Client: Which surface does my nanobody cover? The target is a SUI1 domain-containing protein from Oxymonadida.

Target: MSTNIPGITQVDPFKSEIEETAAGADGLIHLRVQNRVGKKKVTTITGFNDMVNFDAVLKRLQKDFNCGGSIVDDKEFGRVLRVNGDFRDQLKKFLVDNGMVHENQIKIHVG

Starting nanobody: QVQLVESGGGLVQPGRSLRLSCAASGYISSDQQMAWYRQAPGKQRELVASIVPDLMIQYADSVKGRFTISRDNGKNTVYLQMNSLKPEDTAVYYCNVYGPSYWGQGTQVTVSS

Folding the sequences together gives this model.
């Protein structure tokens, strides 16, 4: 399919999106679930770049998912968002729907 | 359908400021990413700044500390405050709403002595 607009430099209407996203240097956001004491689960999010407002994101997730959570610094992964519960699928939808990441930038880890 | 109209461009001297506005008509979600891109003569269009309201703001390295993006959720309007303008900032500035189909027609910014 092509579009012709007289007097305008053509832009490919099917161009790949080259939009800034929340993903940092490796280009991926990692969603993991870890088991806690008492069969409780915690979902962690790693891979966000410095431009993400971690406090605001945590607050929004706590409201939308009705859950607790925290922000921690990890020696390996840097700044990590944690939410109490298994919210991997809901987190993927939240981040993709608002345009913070593209779907292919999210890796959901099993286990 | 969404239409985007940029305004606020002009000719200014280096070191001065401009504020660009982009008004959207039609529906835009309050969480939807909006962005400013620019295209200088002979160059590819490049991202200048993007905003997901309250959650994420990103800037190109060349404009960090000088430009500020913001969004007025009540008016479906995104702004770009451009301080300390340099000749290298000369370009047509385009407003974008997330996804490939919603672009404005652009507003010219010229920075010259």
């Amino acid at each position: 399919m092509s579009t012709n607009i007289p007097g305008i430099t053509q832009v490919d209407p099917f161009k790949s999106e080259i939009e800034e996203t929340a993903a940092g240097a490796d280009g991926l956001i990692h969603l993991r679930v870890q088991n806690r004491v008492g069969k409780k689960k915690v979902t962690t999010i790693t891979g966000f770049n410095d431009m993400v407002n971690f406090d605001a994101v945590l607050k929004r997730l706590q409201k939308d998912f009705n859950c607790g959570g925290s922000i921690v610094d990890d020696k390996e992964f840097g700044r990590v968002l944690r939410v109490n519960g298994d919210f991997r699928d809901q987190l993927k939808k939240f981040l993709v729907d608002n345009g913070m990441v593209h779907e292919n930038q999210i890796k959901i880890h099993v286990g | 359908q969404v239409q985007l109209v940029e305004s606020g461009g002009g000719l200014v001297q280096p070191g001065r400021s401009l504020r660009l506005s982009c008004a959207a008509s039609g529906y835009i979600s309050s969480d939807q990413q909006m962005a400013w891109y620019r295209q200088a003569p002979g160059k590819q269009r490049e991202l200048v700044a993007s905003i997901v309201p309250d959650l994420m703001i990103q800037y190109a390295d060349s404009v960090k500390g000088r430009f500020t993006i913001s969004r007025d959720n009540g008016k479906n309007t995104v702004y770009l405050q451009m301080n300390s303008l340099k000749p290298e900032d000369t370009a047509v500035y385009y407003c974008n709403v997330y996804g490939p189909s919603y672009w404005g027609q652009g507003t010219q910014v010229t920075v010259s002595s």

Consultant: It covers a hydrophobic patch around target M51, A56, V57 and M100, bordered by charged E20 and R60. All structures and outcomes here come from computation, with nothing measured. Numbering is sequential along each chain, not an antibody scheme.

Client: What about D31N/D54E/M56L/Y98W in the binder?

Consultant: Binder D31 forms a salt bridge with target R60, which binder D54 grazes. Binder M56 lies against target A22, M51 and M100, and binder Y98 against target G99. The variant ranks worse than the start. It has no reliable pose, and no single swap can be blamed.

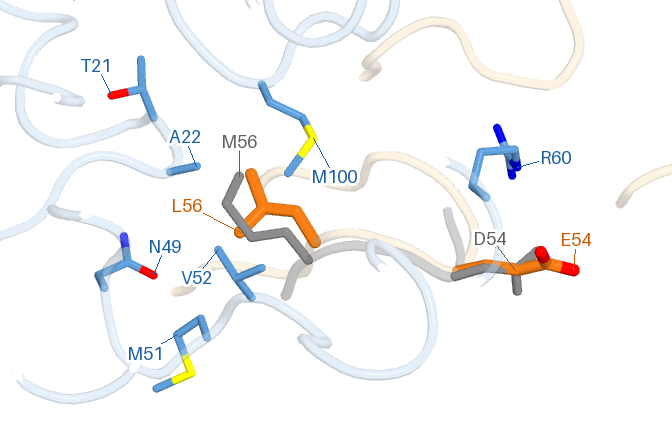
M56L and D54E near target M51, R60 and M100, with old side chains gray, new ones orange and target residues blue. In every panel, a dashed line is a polar contact in that particular model; a bond that most other predictions lack is treated as absent in the text.

Client: And P53E alone?

Consultant: This CDR2 proline only brushes target R60. The swap is predicted to be harmful here, with no dependable pose to explain why.

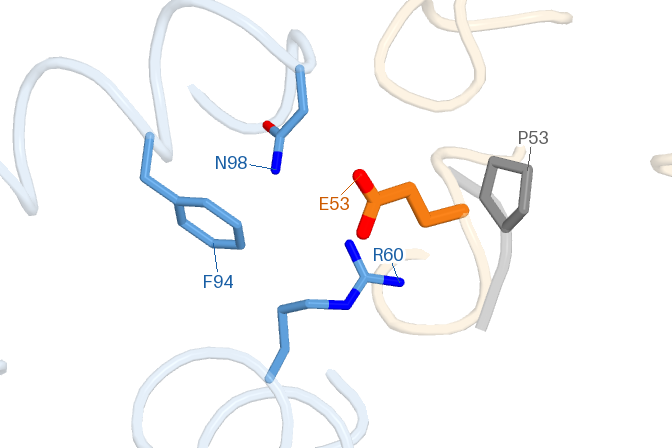
P53E overlaid on the earlier pose, near target R60.

Client: What does L55V do?

Consultant: Binder L55 nestles against target A56, V57, F94 and M100, and shares a backbone hydrogen bond with target N53. Valine gives a poorer predicted binder. Its placement is uncertain, but it may be too short for this patch.

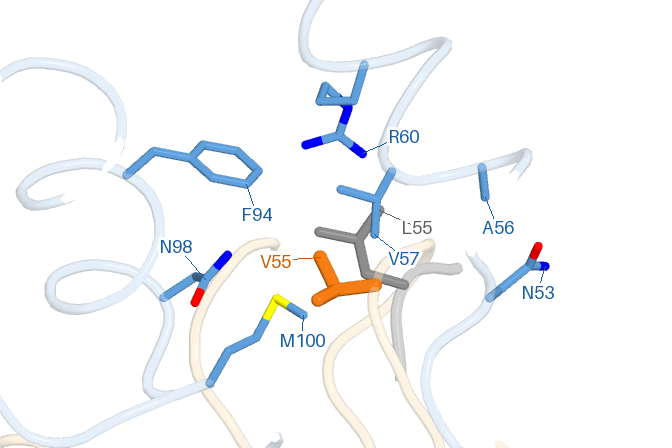
L55V on the earlier pose, among target A56, V57, F94 and M100.

Client: How about D31N/M56L/Q58E/Y98W?

Consultant: Three swaps recur, joined by one at binder Q58, which touches target E20 and M51. This ranks worse, without a trustworthy pose. Glutamate might repel target E20, though its effect is not isolated.

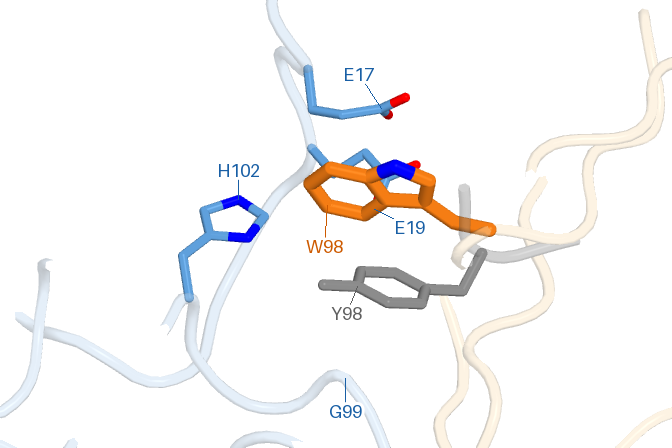
Y98W on the earlier pose, near target G99 and H102.

Client: And S50L/P100D?

Consultant: Neither original residue contacts the target steadily. The variant is expected to be a weaker binder. Its pose is unresolved, and the contacts offer no explanation.

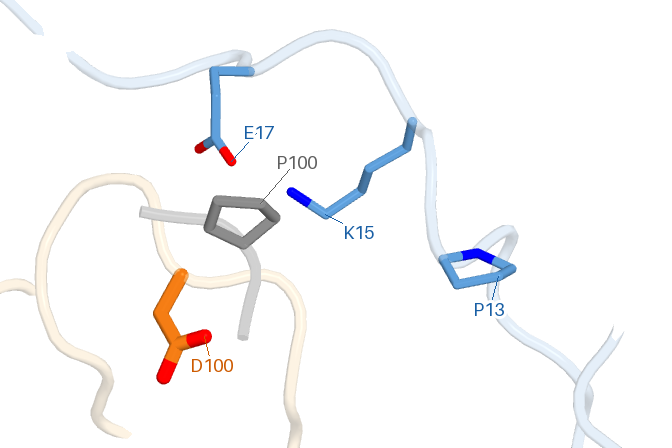
P100D on the earlier pose, near target P13, K15 and E17.

Client: What about Q58I?

Consultant: This replaces the glutamine beside target E20 and M51. It ranks better and becomes the running best. Isoleucine keeps both contacts and adds target T21, suggesting that a nonpolar side chain suits this spot. The pose shifts: binder Q33 meets target I18, binder D54 gains a backbone hydrogen bond to target N53, and framework L47 leaves target E20.

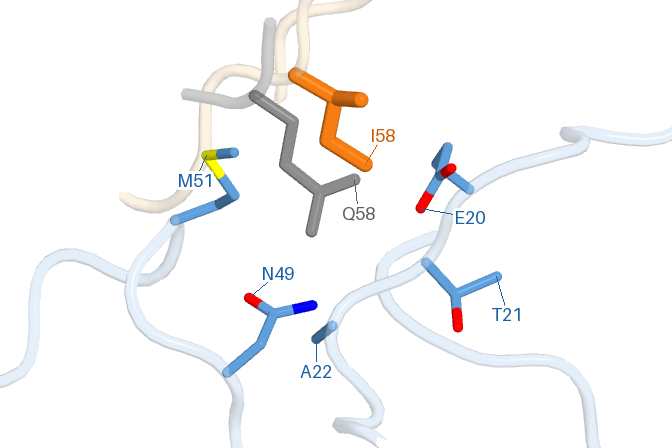
Q58I beside target E20, T21 and M51.

Client: Suppose Q33R is added?

Consultant: Binder Q33, in CDR1, now rests on target I18. The swap is predicted to be helpful and is carried forward with Q58I. Arginine forms a salt bridge with target E19 and hydrogen-bonds to the backbone of target G99, while its own backbone pairs with that of target N98. Its length and positive charge probably suit this acidic edge.

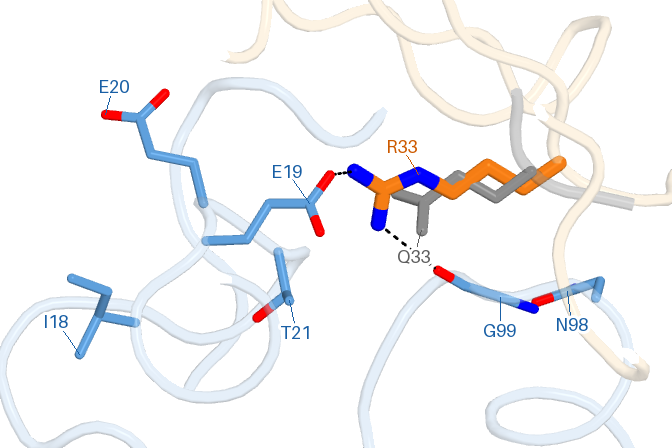
Q33R with target E19, N98 and G99.

Client: What happens with P53E/M56L/Y98F/G99W?

Consultant: Binder P53 and G99 lack steady contacts. Binder M56 covers target A22, M51, V52 and M100, and binder Y98 touches target G99. The result is a better predicted binder, so all four swaps join the running best.

In a shifted pose, binder E53 makes a salt bridge with target R60, binder L56 keeps the methionine's partners, and neither new aromatic has a steady contact. The bridge may help, but P53E alone ranked worse on the starting design, so any benefit seems to depend on context.

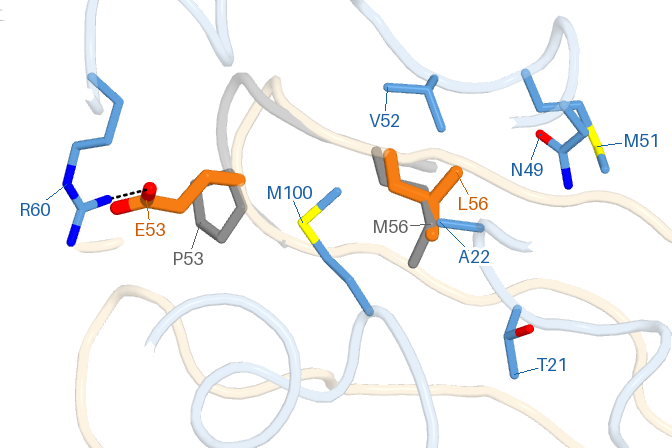
M56L and P53E near target M51, R60 and M100.

Client: And D31R/L55Y?

Consultant: Binder D31 pairs with target R60 and touches target N98, while binder L55 sits on target A56, V57 and M100. This ranks far worse, with no credible pose. Arginine could repel target R60, and tyrosine could crowd the hydrophobic patch.

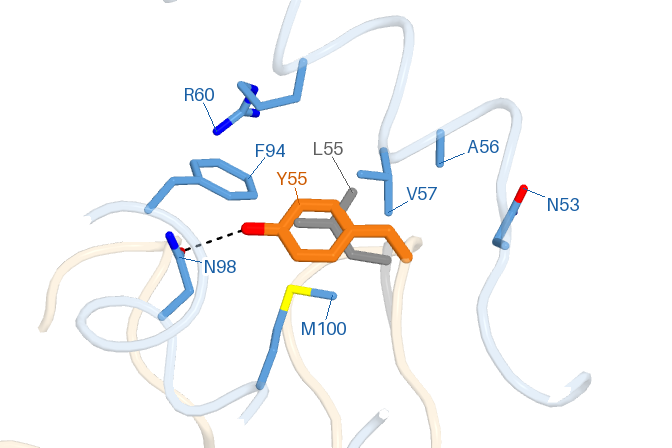
L55Y among target A56, V57 and M100.

Client: What of V52G/L56K?

Consultant: Binder V52 leans on target N98 and M100, and binder L56 covers the patch around target M51. The variant is expected to be a much weaker binder. It cannot be placed reliably; plausibly glycine removes packing while lysine brings charge onto a nonpolar surface.

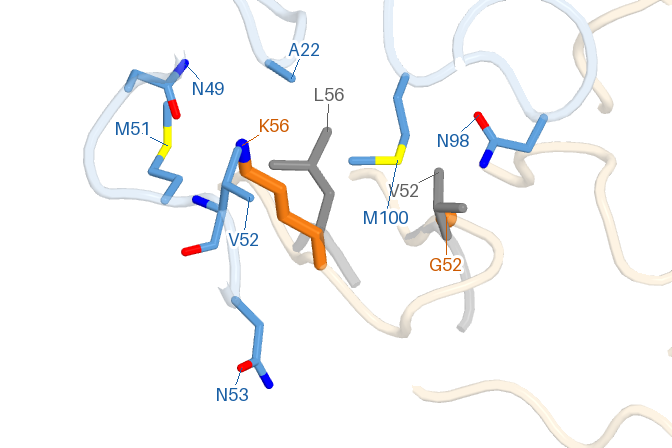
L56K and V52G on the earlier pose, near target M51, N98 and M100.

Client: How does Q32G fare?

Consultant: Binder Q32 only skims target N98. The swap is predicted to be harmless, ranking about the same, and is not kept. Glycine skims it too, so the side chain seems dispensable. As the pose moves, binder F98 reaches target N98, and binder L47 loses a regained contact with target E20.

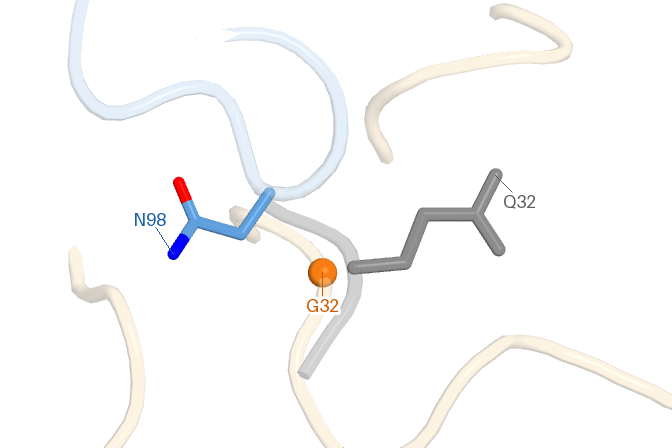
Q32G beside target N98.

Client: And L56I/S101T?

Consultant: Binder L56 contacts target A22, M51, V52 and M100, whereas binder S101 has no steady partner. This is a far poorer predicted binder, lacking a dependable pose. Isoleucine branches closer to the backbone and may fit badly, though S101T could contribute.

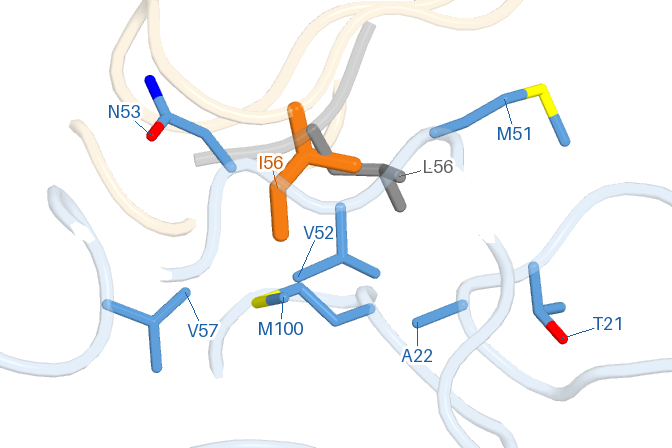
L56I on the earlier pose, among target A22, M51, V52 and M100.

Client: What about V52N/F98P?

Consultant: Binder V52 touches target N98 and M100; binder F98 holds no steady contact. The pair ranks far worse, and its placement is unclear. Asparagine may be too polar beside target M100, or proline may distort CDR3.

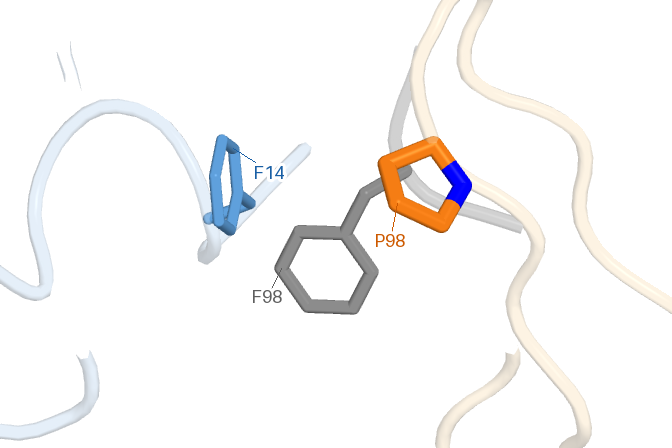
F98P on the earlier pose, with target F14.

Client: What does D31N do by itself?

Consultant: It neutralizes the aspartate paired with target R60. That is predicted to be very harmful. Asparagine hydrogen-bonds to target N98, but the salt bridge disappears, the pose shifts, and binder R33 loses its backbone bond to target N98. Either loss could matter.

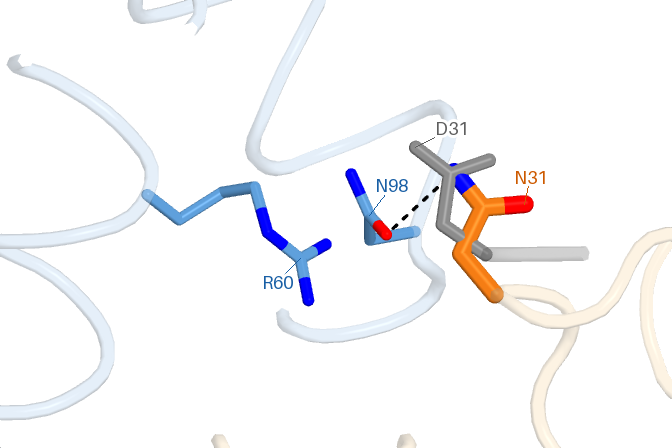
D31N with target R60 and N98.

Client: And R33W?

Consultant: In the running best, binder R33 has that backbone bond and lies against target G99. With tryptophan, a much weaker binder is expected. No reliable pose emerges; a bulky ring may not fit where flexible, polar arginine or glutamine does.

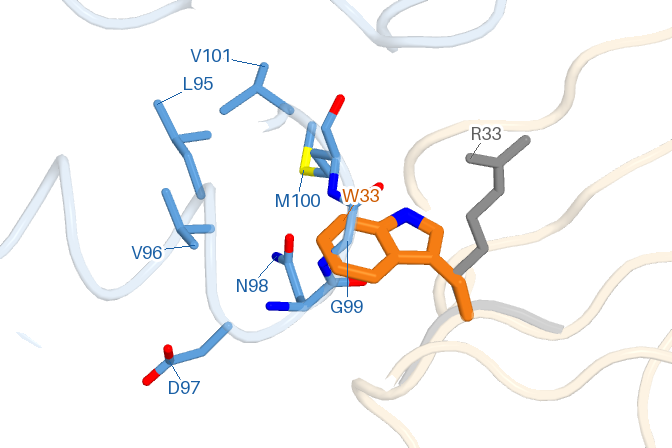
R33W on the earlier pose, near target N98 and G99.

Client: What about Q32G/P100S?

Consultant: Binder Q32 grazes target N98, and binder P100 has no steady partner. The variant ranks better and becomes the running best. Neither new residue gains contacts, but the pose shifts. Target E20 gains a salt bridge from binder R33 and packing from framework Y37, and binder W99 meets target T21. Binder D31 loses its bridge to target R60, so that bridge appears dispensable in this pose.

Freer loops may let the binder settle differently. Since Q32G alone changed little, P100S or the combination is probably responsible.

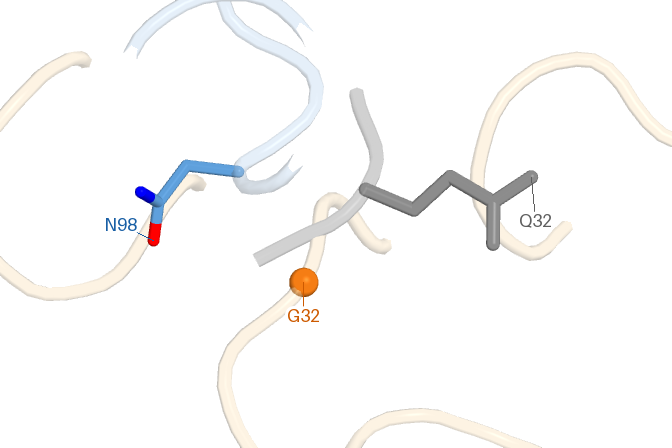
Q32G next to target N98.

Client: Which design is best overall?

Consultant: That one, carrying Q32G/Q33R/P53E/M56L/Q58I/Y98F/G99W/P100S. It ranks far better than the start, and its interface is predicted with confidence.

Final nanobody: QVQLVESGGGLVQPGRSLRLSCAASGYISSDGRMAWYRQAPGKQRELVASIVEDLLIIYADSVKGRFTISRDNGKNTVYLQMNSLKPEDTAVYYCNVFWSSYWGQGTQVTVSS

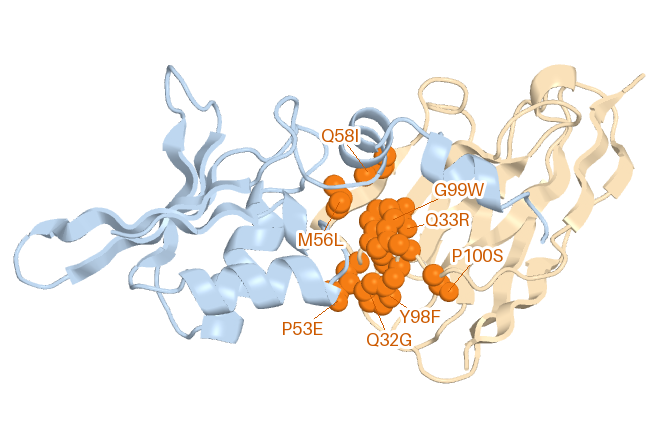
The final complex, with the target pale blue, the binder pale orange and side chains that differ from the start as orange spheres.

Client: So what does this target want from a binder?

Consultant: The predictions favor a nonpolar CDR2 core, with binder V52, L55, L56 and I58 covering the surface around target M51, V57 and M100. Around it they favor complementary charges: binder R33 toward target E19 or E20, and acidic binder D31 and, in the right context, E53 near target R60. Binder aromatics Y37, F98 and W99 complete the modelled interface, with small residues at binder 32 and 100, though none has a demonstrated benefit alone.

They disfavor shortening binder L55, neutralizing D31 or putting tryptophan at 33. Less certainly, because the swaps come in pairs, they argue against arginine at binder 31, glycine or asparagine at 52, tyrosine at 55, lysine or isoleucine at 56, and proline at 98.